# A minibinder against a PPOX class F420-dependent enzyme

The target is a PPOX class F420-dependent enzyme with the sequence: METRAGLDRINELGQRDHFLAVAITQRRSGEPAASVVNAGVLDHPVTGEPVVAFVARGRTAKLTHLRRTPAATLVFRADWEWIGVSGSVELAGPDDPLEGIDAERLRVLLRDIYHAAGGVHPDLEAYDREMVADRRTAVLITPERFTSNPSGGDHQEDE

The starting minibinder is: MITFKTIDEAIDYFKANVKNYKTLDDLKEDIFELAFQLRLQGFSRKEIDKAIDEGEKAFKAKNQ

All structures and binding effects described here are computed predictions, not experimental measurements.

## Helix 3 and the target's R59

Should D49W be made in the binder, recognition of the target is predicted to deteriorate. D49, on helix 3, forms a salt bridge with R59 in a target loop. Tryptophan replaces that negative charge with a bulky ring. The variant cannot be placed reliably on the target, so blaming the lost bridge is an inference. The starting design remains the incumbent, the best design so far.

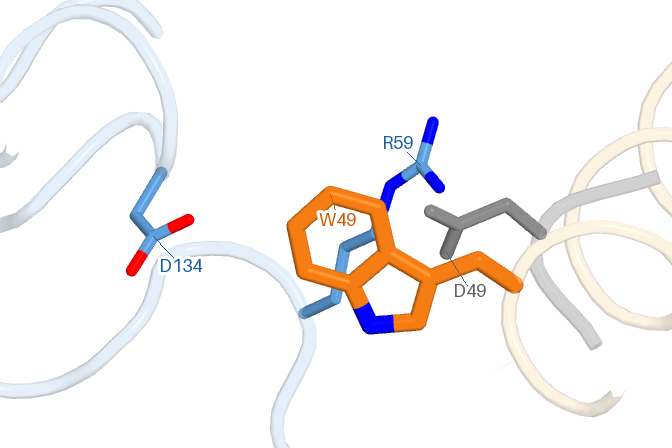
D49W with target R59 and D134, showing the old side chain in gray, the new one in orange and target residues in blue. Only one of the repeated predictions is pictured each time, with dashes for its possible hydrogen bonds; the discussion ignores those that don't recur across predictions.

## Along helix 2

Judged against the incumbent, D25L confers essentially no change in predicted binding. The binder's aspartate pairs with target R67, whereas leucine lies against target T64, R67 and R68. Nearby, binder E29 loses its hydrogen bond to target H65. The new packing may simply offset the lost polar contacts, and the change is not kept.

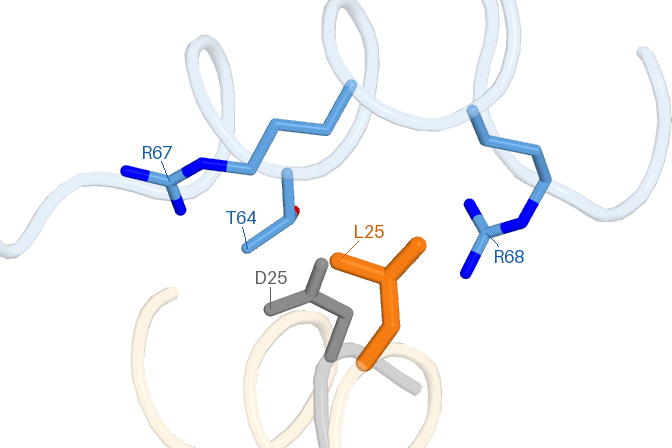
D25L with target T64, R67 and R68.

In modelled binding, the K28E variant is about unchanged. Either side chain only grazes target T64. Elsewhere, binder E56 gains a salt bridge with target R59 while binder D25 loses its bridge with target R67, plausibly an even exchange. The binder keeps K28.

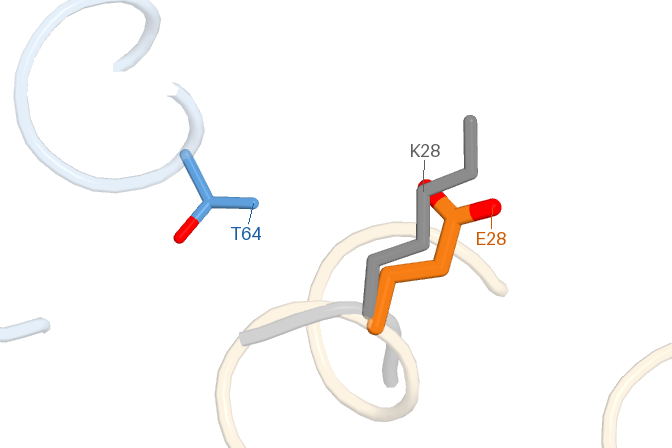
K28E with target T64.

Of the incumbent and the F36E variant, the better predicted binder is the variant. Neither residue at position 36 holds a steady contact with the target, and binder D25 loses its bridge to target R67, so the contacts do not explain the gain. An acid may suit this arginine-rich surface better than an unengaged aromatic ring. F36E is carried forward.

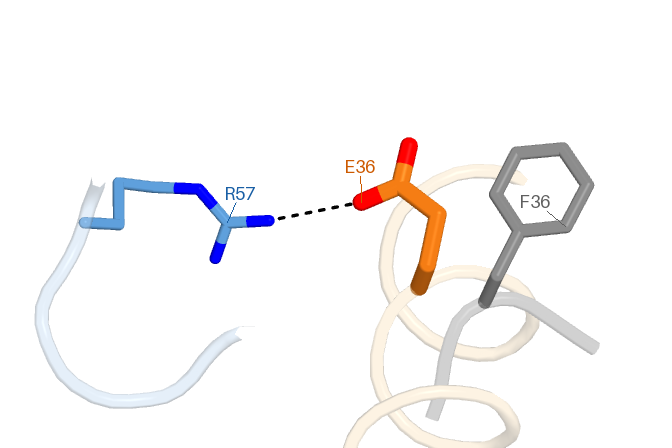
F36E with target R57.

If F32M is made next, recognition is expected to deteriorate. The binder's F32 rests against target R59, T60, A61 and T64. Methionine keeps the loop contacts but misses T64, and binder E29 loses its hydrogen bond to target H65. New packing between binder R45 and target D134 apparently does not compensate. A flexible chain seems a poor substitute for the flat ring, and F32 stays.

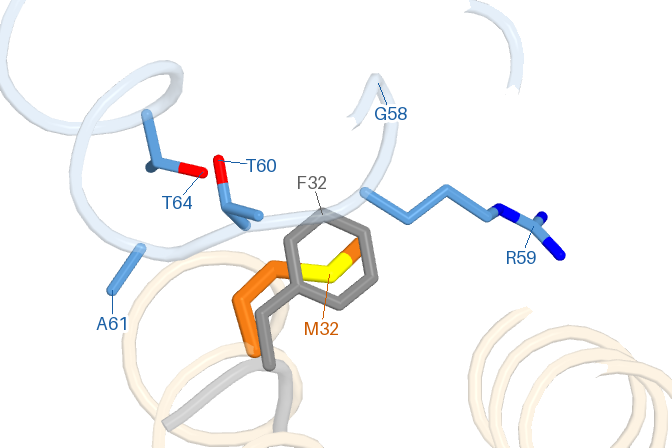
F32M with target G58, R59, T60, A61 and T64.

## The charged residues of helix 3

Measured against the incumbent, R45Q leaves computed binding about the same. The binder's R45 forms salt bridges with target E130 and D134, while glutamine finds no lasting partner. These bridges therefore appear to contribute little, as often happens with ion pairs for which water competes. The change is not adopted.

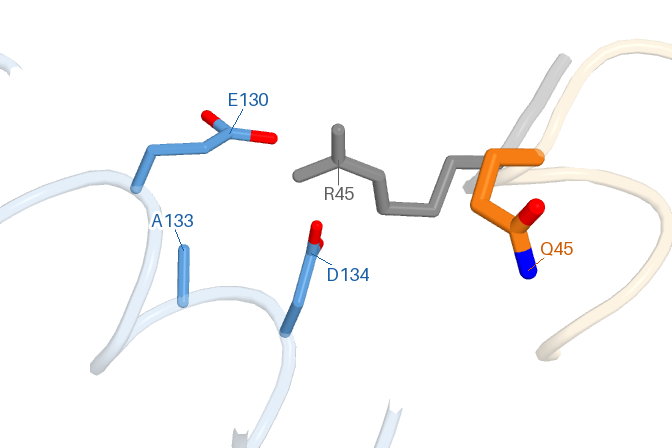
R45Q with target E130, A133 and D134.

Binding-wise, the D49R variant is predicted to be impaired. The binder's D49 holds target R59 through a salt bridge and a backbone hydrogen bond, whereas arginine hardly reaches it. Binder I52 also loses its packing against R59, and binder R45 its bridge to target D134. Taken with D49W, this suggests that position 49 needs its negative charge, although both replacements are also larger. D49 is retained.

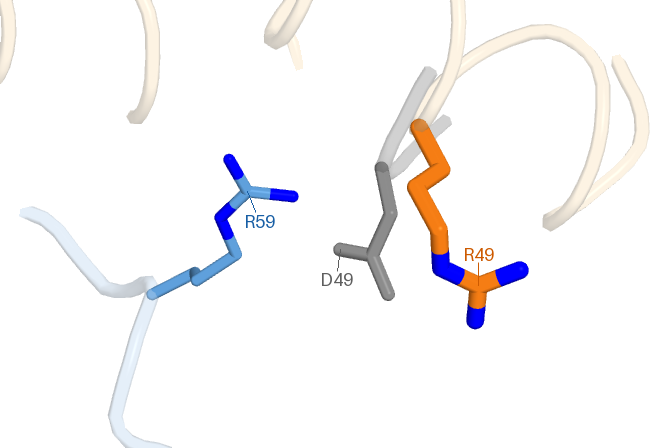
D49R with target R59.

## The aromatic contact and its surroundings

Between the incumbent and the F32W variant, the better modelled binder is the incumbent. Tryptophan still meets target R59 and T64, but trades T60 and A61 for L63, R67 and D95. Binder D26 loses its packing against target R28 and its bridge to R68, and binder E29 loses its hydrogen bond to the backbone of target R28. Although binder E33 gains a hydrogen bond to target H65, the larger ring appears to shift the binder into a poorer fit.

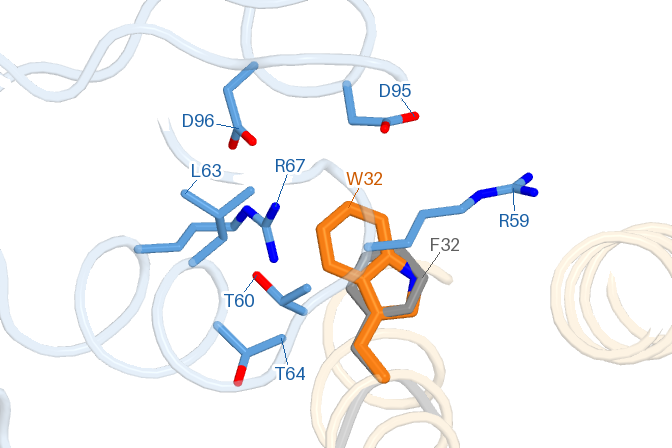
F32W, with the old binder laid onto the new pose, alongside target R59, T60, L63, T64, R67, D95 and D96.

Should R45A be made, predicted recognition continues largely unaltered. Alanine gives up the bridges to target E130 and D134 and makes no stable contact of its own. The agreement with R45Q strengthens the inference that this arginine is dispensable. With no gain, the incumbent stands.

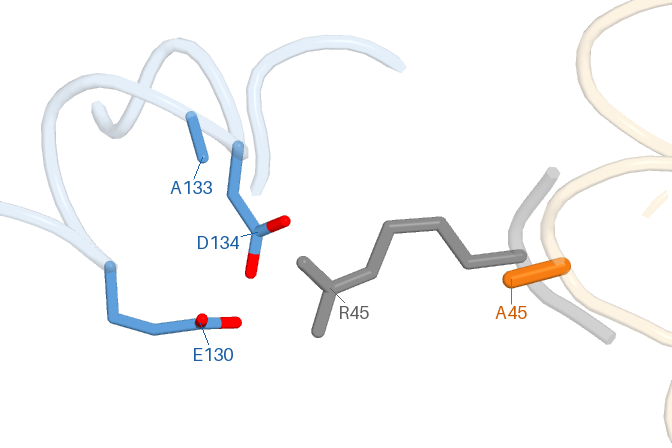
R45A with target E130, A133 and D134.

Compared with the incumbent, E33K confers no clear change in expected binding. A salt bridge with target R27 gives way to neighbouring positive charges, and binder F32 loses contact with target A61. Meanwhile, binder R39 and R45 gain packing against target R57 and A133, respectively. Either these gains compensate or the original bridge is worth little. E33 remains.

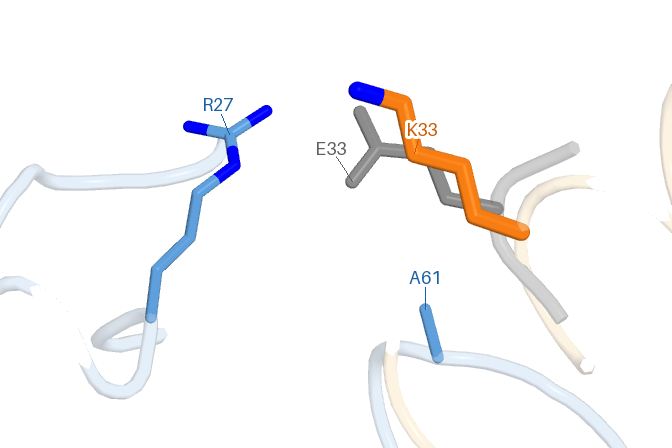
E33K with target R27 and A61.

In predicted binding, the F32L variant is impaired. Like methionine, leucine touches target R59, T60 and A61 but not T64. Binder E29 also loses its salt bridge with target R28. Hydrophobicity alone seems insufficient at position 32, and phenylalanine is kept.

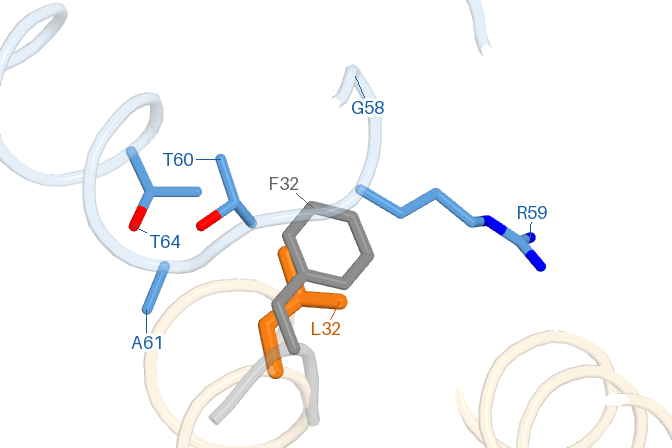
F32L with target G58, R59, T60, A61 and T64.

## The target loop bearing R57 and R59

Of the two, the incumbent and the R39E variant, the variant is predicted to bind better. R39, on binder helix 2, places a positive charge near target R57. Glutamate turns that repulsion into a salt bridge, the likely source of the gain. Binder R45 loses its bridge to target D134, which earlier steps suggest costs little. R39E joins F36E in the incumbent.

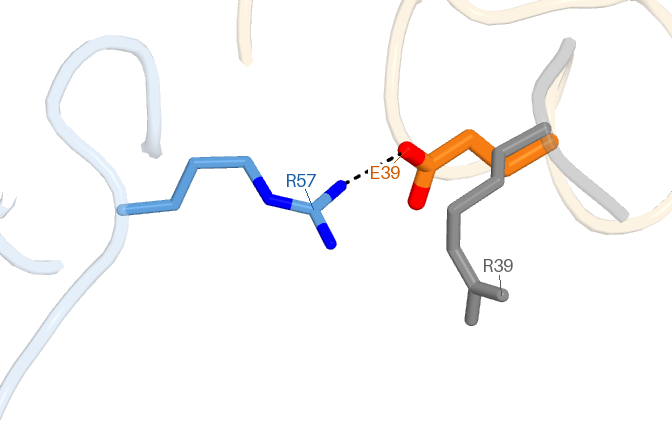
R39E with target R57.

Should I52F be made, recognition is expected to deteriorate sharply. Both isoleucine and phenylalanine at this helix 3 position lie against target R59, and binder D26 even gains a backbone hydrogen bond to target R28. The contacts leave the large loss unexplained, though the ring may crowd R59 or disturb the packing of the binder's own helices. I52 stays.

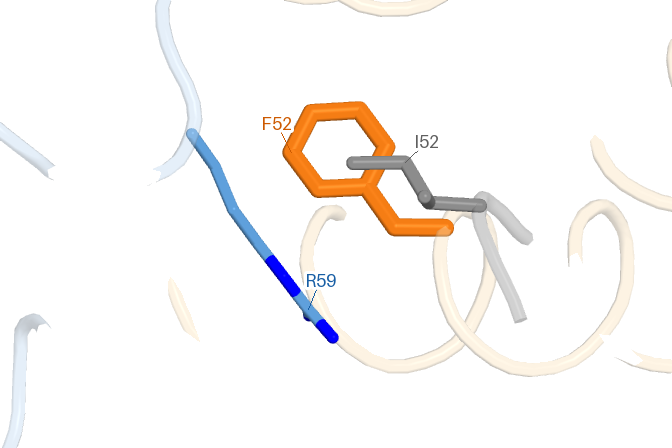
I52F with target R59.

Judged against the incumbent that now carries E39, F32L confers greatly diminished predicted binding. Phenylalanine here contacts target R59, T60 and T64, and leucine exchanges T64 for A61. Binder E29 again loses its bridge to target R28, while gaining packing against target R27. The recurrence suggests that the ring helps seat helix 2, and the change is discarded.

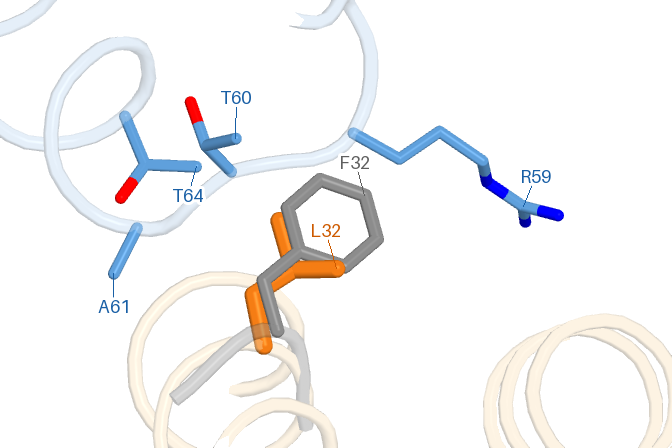
F32L with target R59, T60, A61 and T64.

## Where helix 2 meets the target helix

In computed binding, the D25L variant of the present incumbent is improved. The binder's D25 now only brushes target R68, while leucine again lies against target T64, R67 and R68. Arginine has a hydrocarbon stem that can support such nonpolar packing. In the earlier, neutral step, leucine displaced a salt bridge and cost binder E29 a hydrogen bond. Here it sacrifices neither, which probably explains the difference. D25L is carried forward.

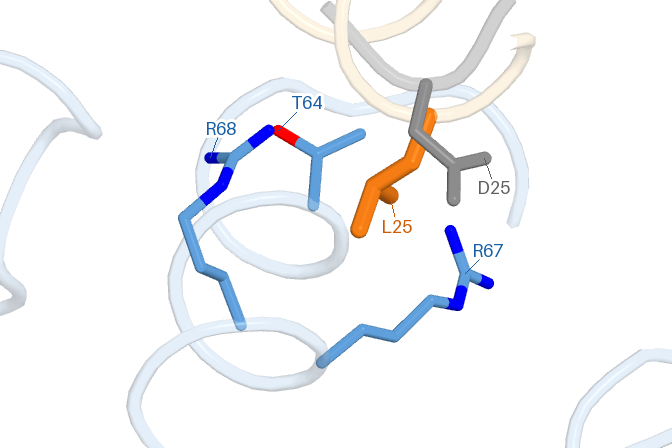
D25L with target T64, R67 and R68.

Of the incumbent and the F32P variant, the better predicted binder is the incumbent, by a wide margin. Phenylalanine sits against target R59, T60 and T64, but with proline no dependable binding arrangement emerges. Proline removes the aromatic surface and lacks the backbone NH that helical hydrogen bonding requires, so it probably distorts helix 2 as well. The change is not kept.

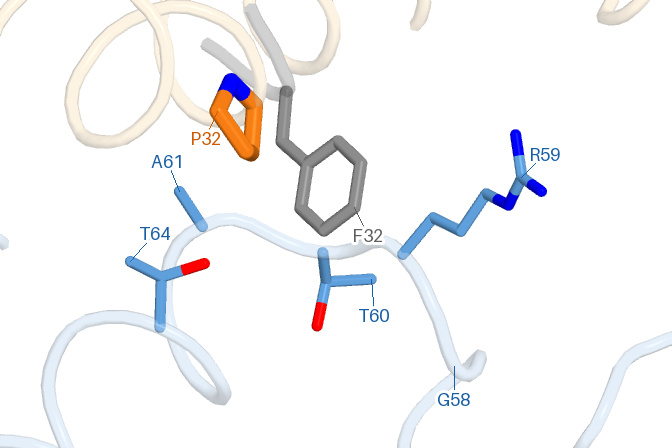
F32P with target G58, R59, T60, A61 and T64.

## The interface as a whole

The best design is D25L+F36E+R39E, predicted to bind far better than the start and modelled with a confident interface. Its sequence is: MITFKTIDEAIDYFKANVKNYKTLLDLKEDIFELAEQLELQGFSRKEIDKAIDEGEKAFKAKNQ

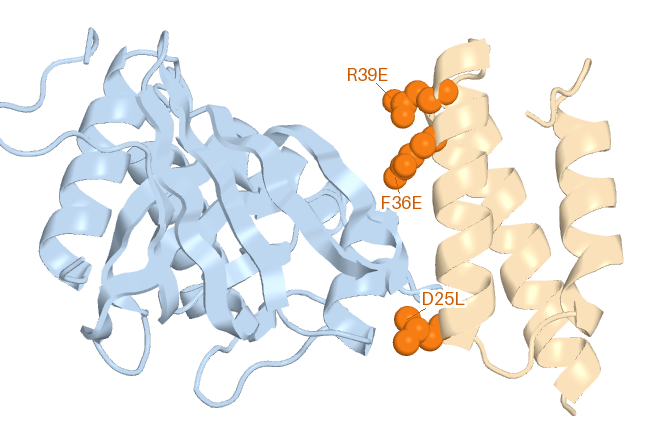
The final complex, with the target in pale blue, the binder in pale orange and the side chains changed by D25L+F36E+R39E as orange spheres.

The predictions favor a binder that meets the target's arginines with well-placed acids. On helix 3, D49 and D53 pair with target R59. On helix 2, E39 pairs with target R57, while D26, E29 and D30 engage the patch formed by target R28, H65 and R68. Binder D26, E29, D30 and D53 are never varied, so their value is inferred from contacts alone. Glutamate is also favored at binder position 36, where in the final model it hydrogen-bonds to the backbone of target A61. Charge matters less at binder positions 28, 33 and 45, where the tested changes are about neutral.

Among these acids, the predictions favor nonpolar side chains of particular shapes. Phenylalanine at binder position 32 spans the target's R59 loop and T64, and outperforms every replacement tried. Isoleucine at 52 lies against target R59, and leucine at 25 helps against the target helix once E36 and E39 are present. The choices to avoid are methionine, leucine, tryptophan or proline at 32, phenylalanine at 52, a positive charge at 39, and a bulky or basic replacement for the acid at 49.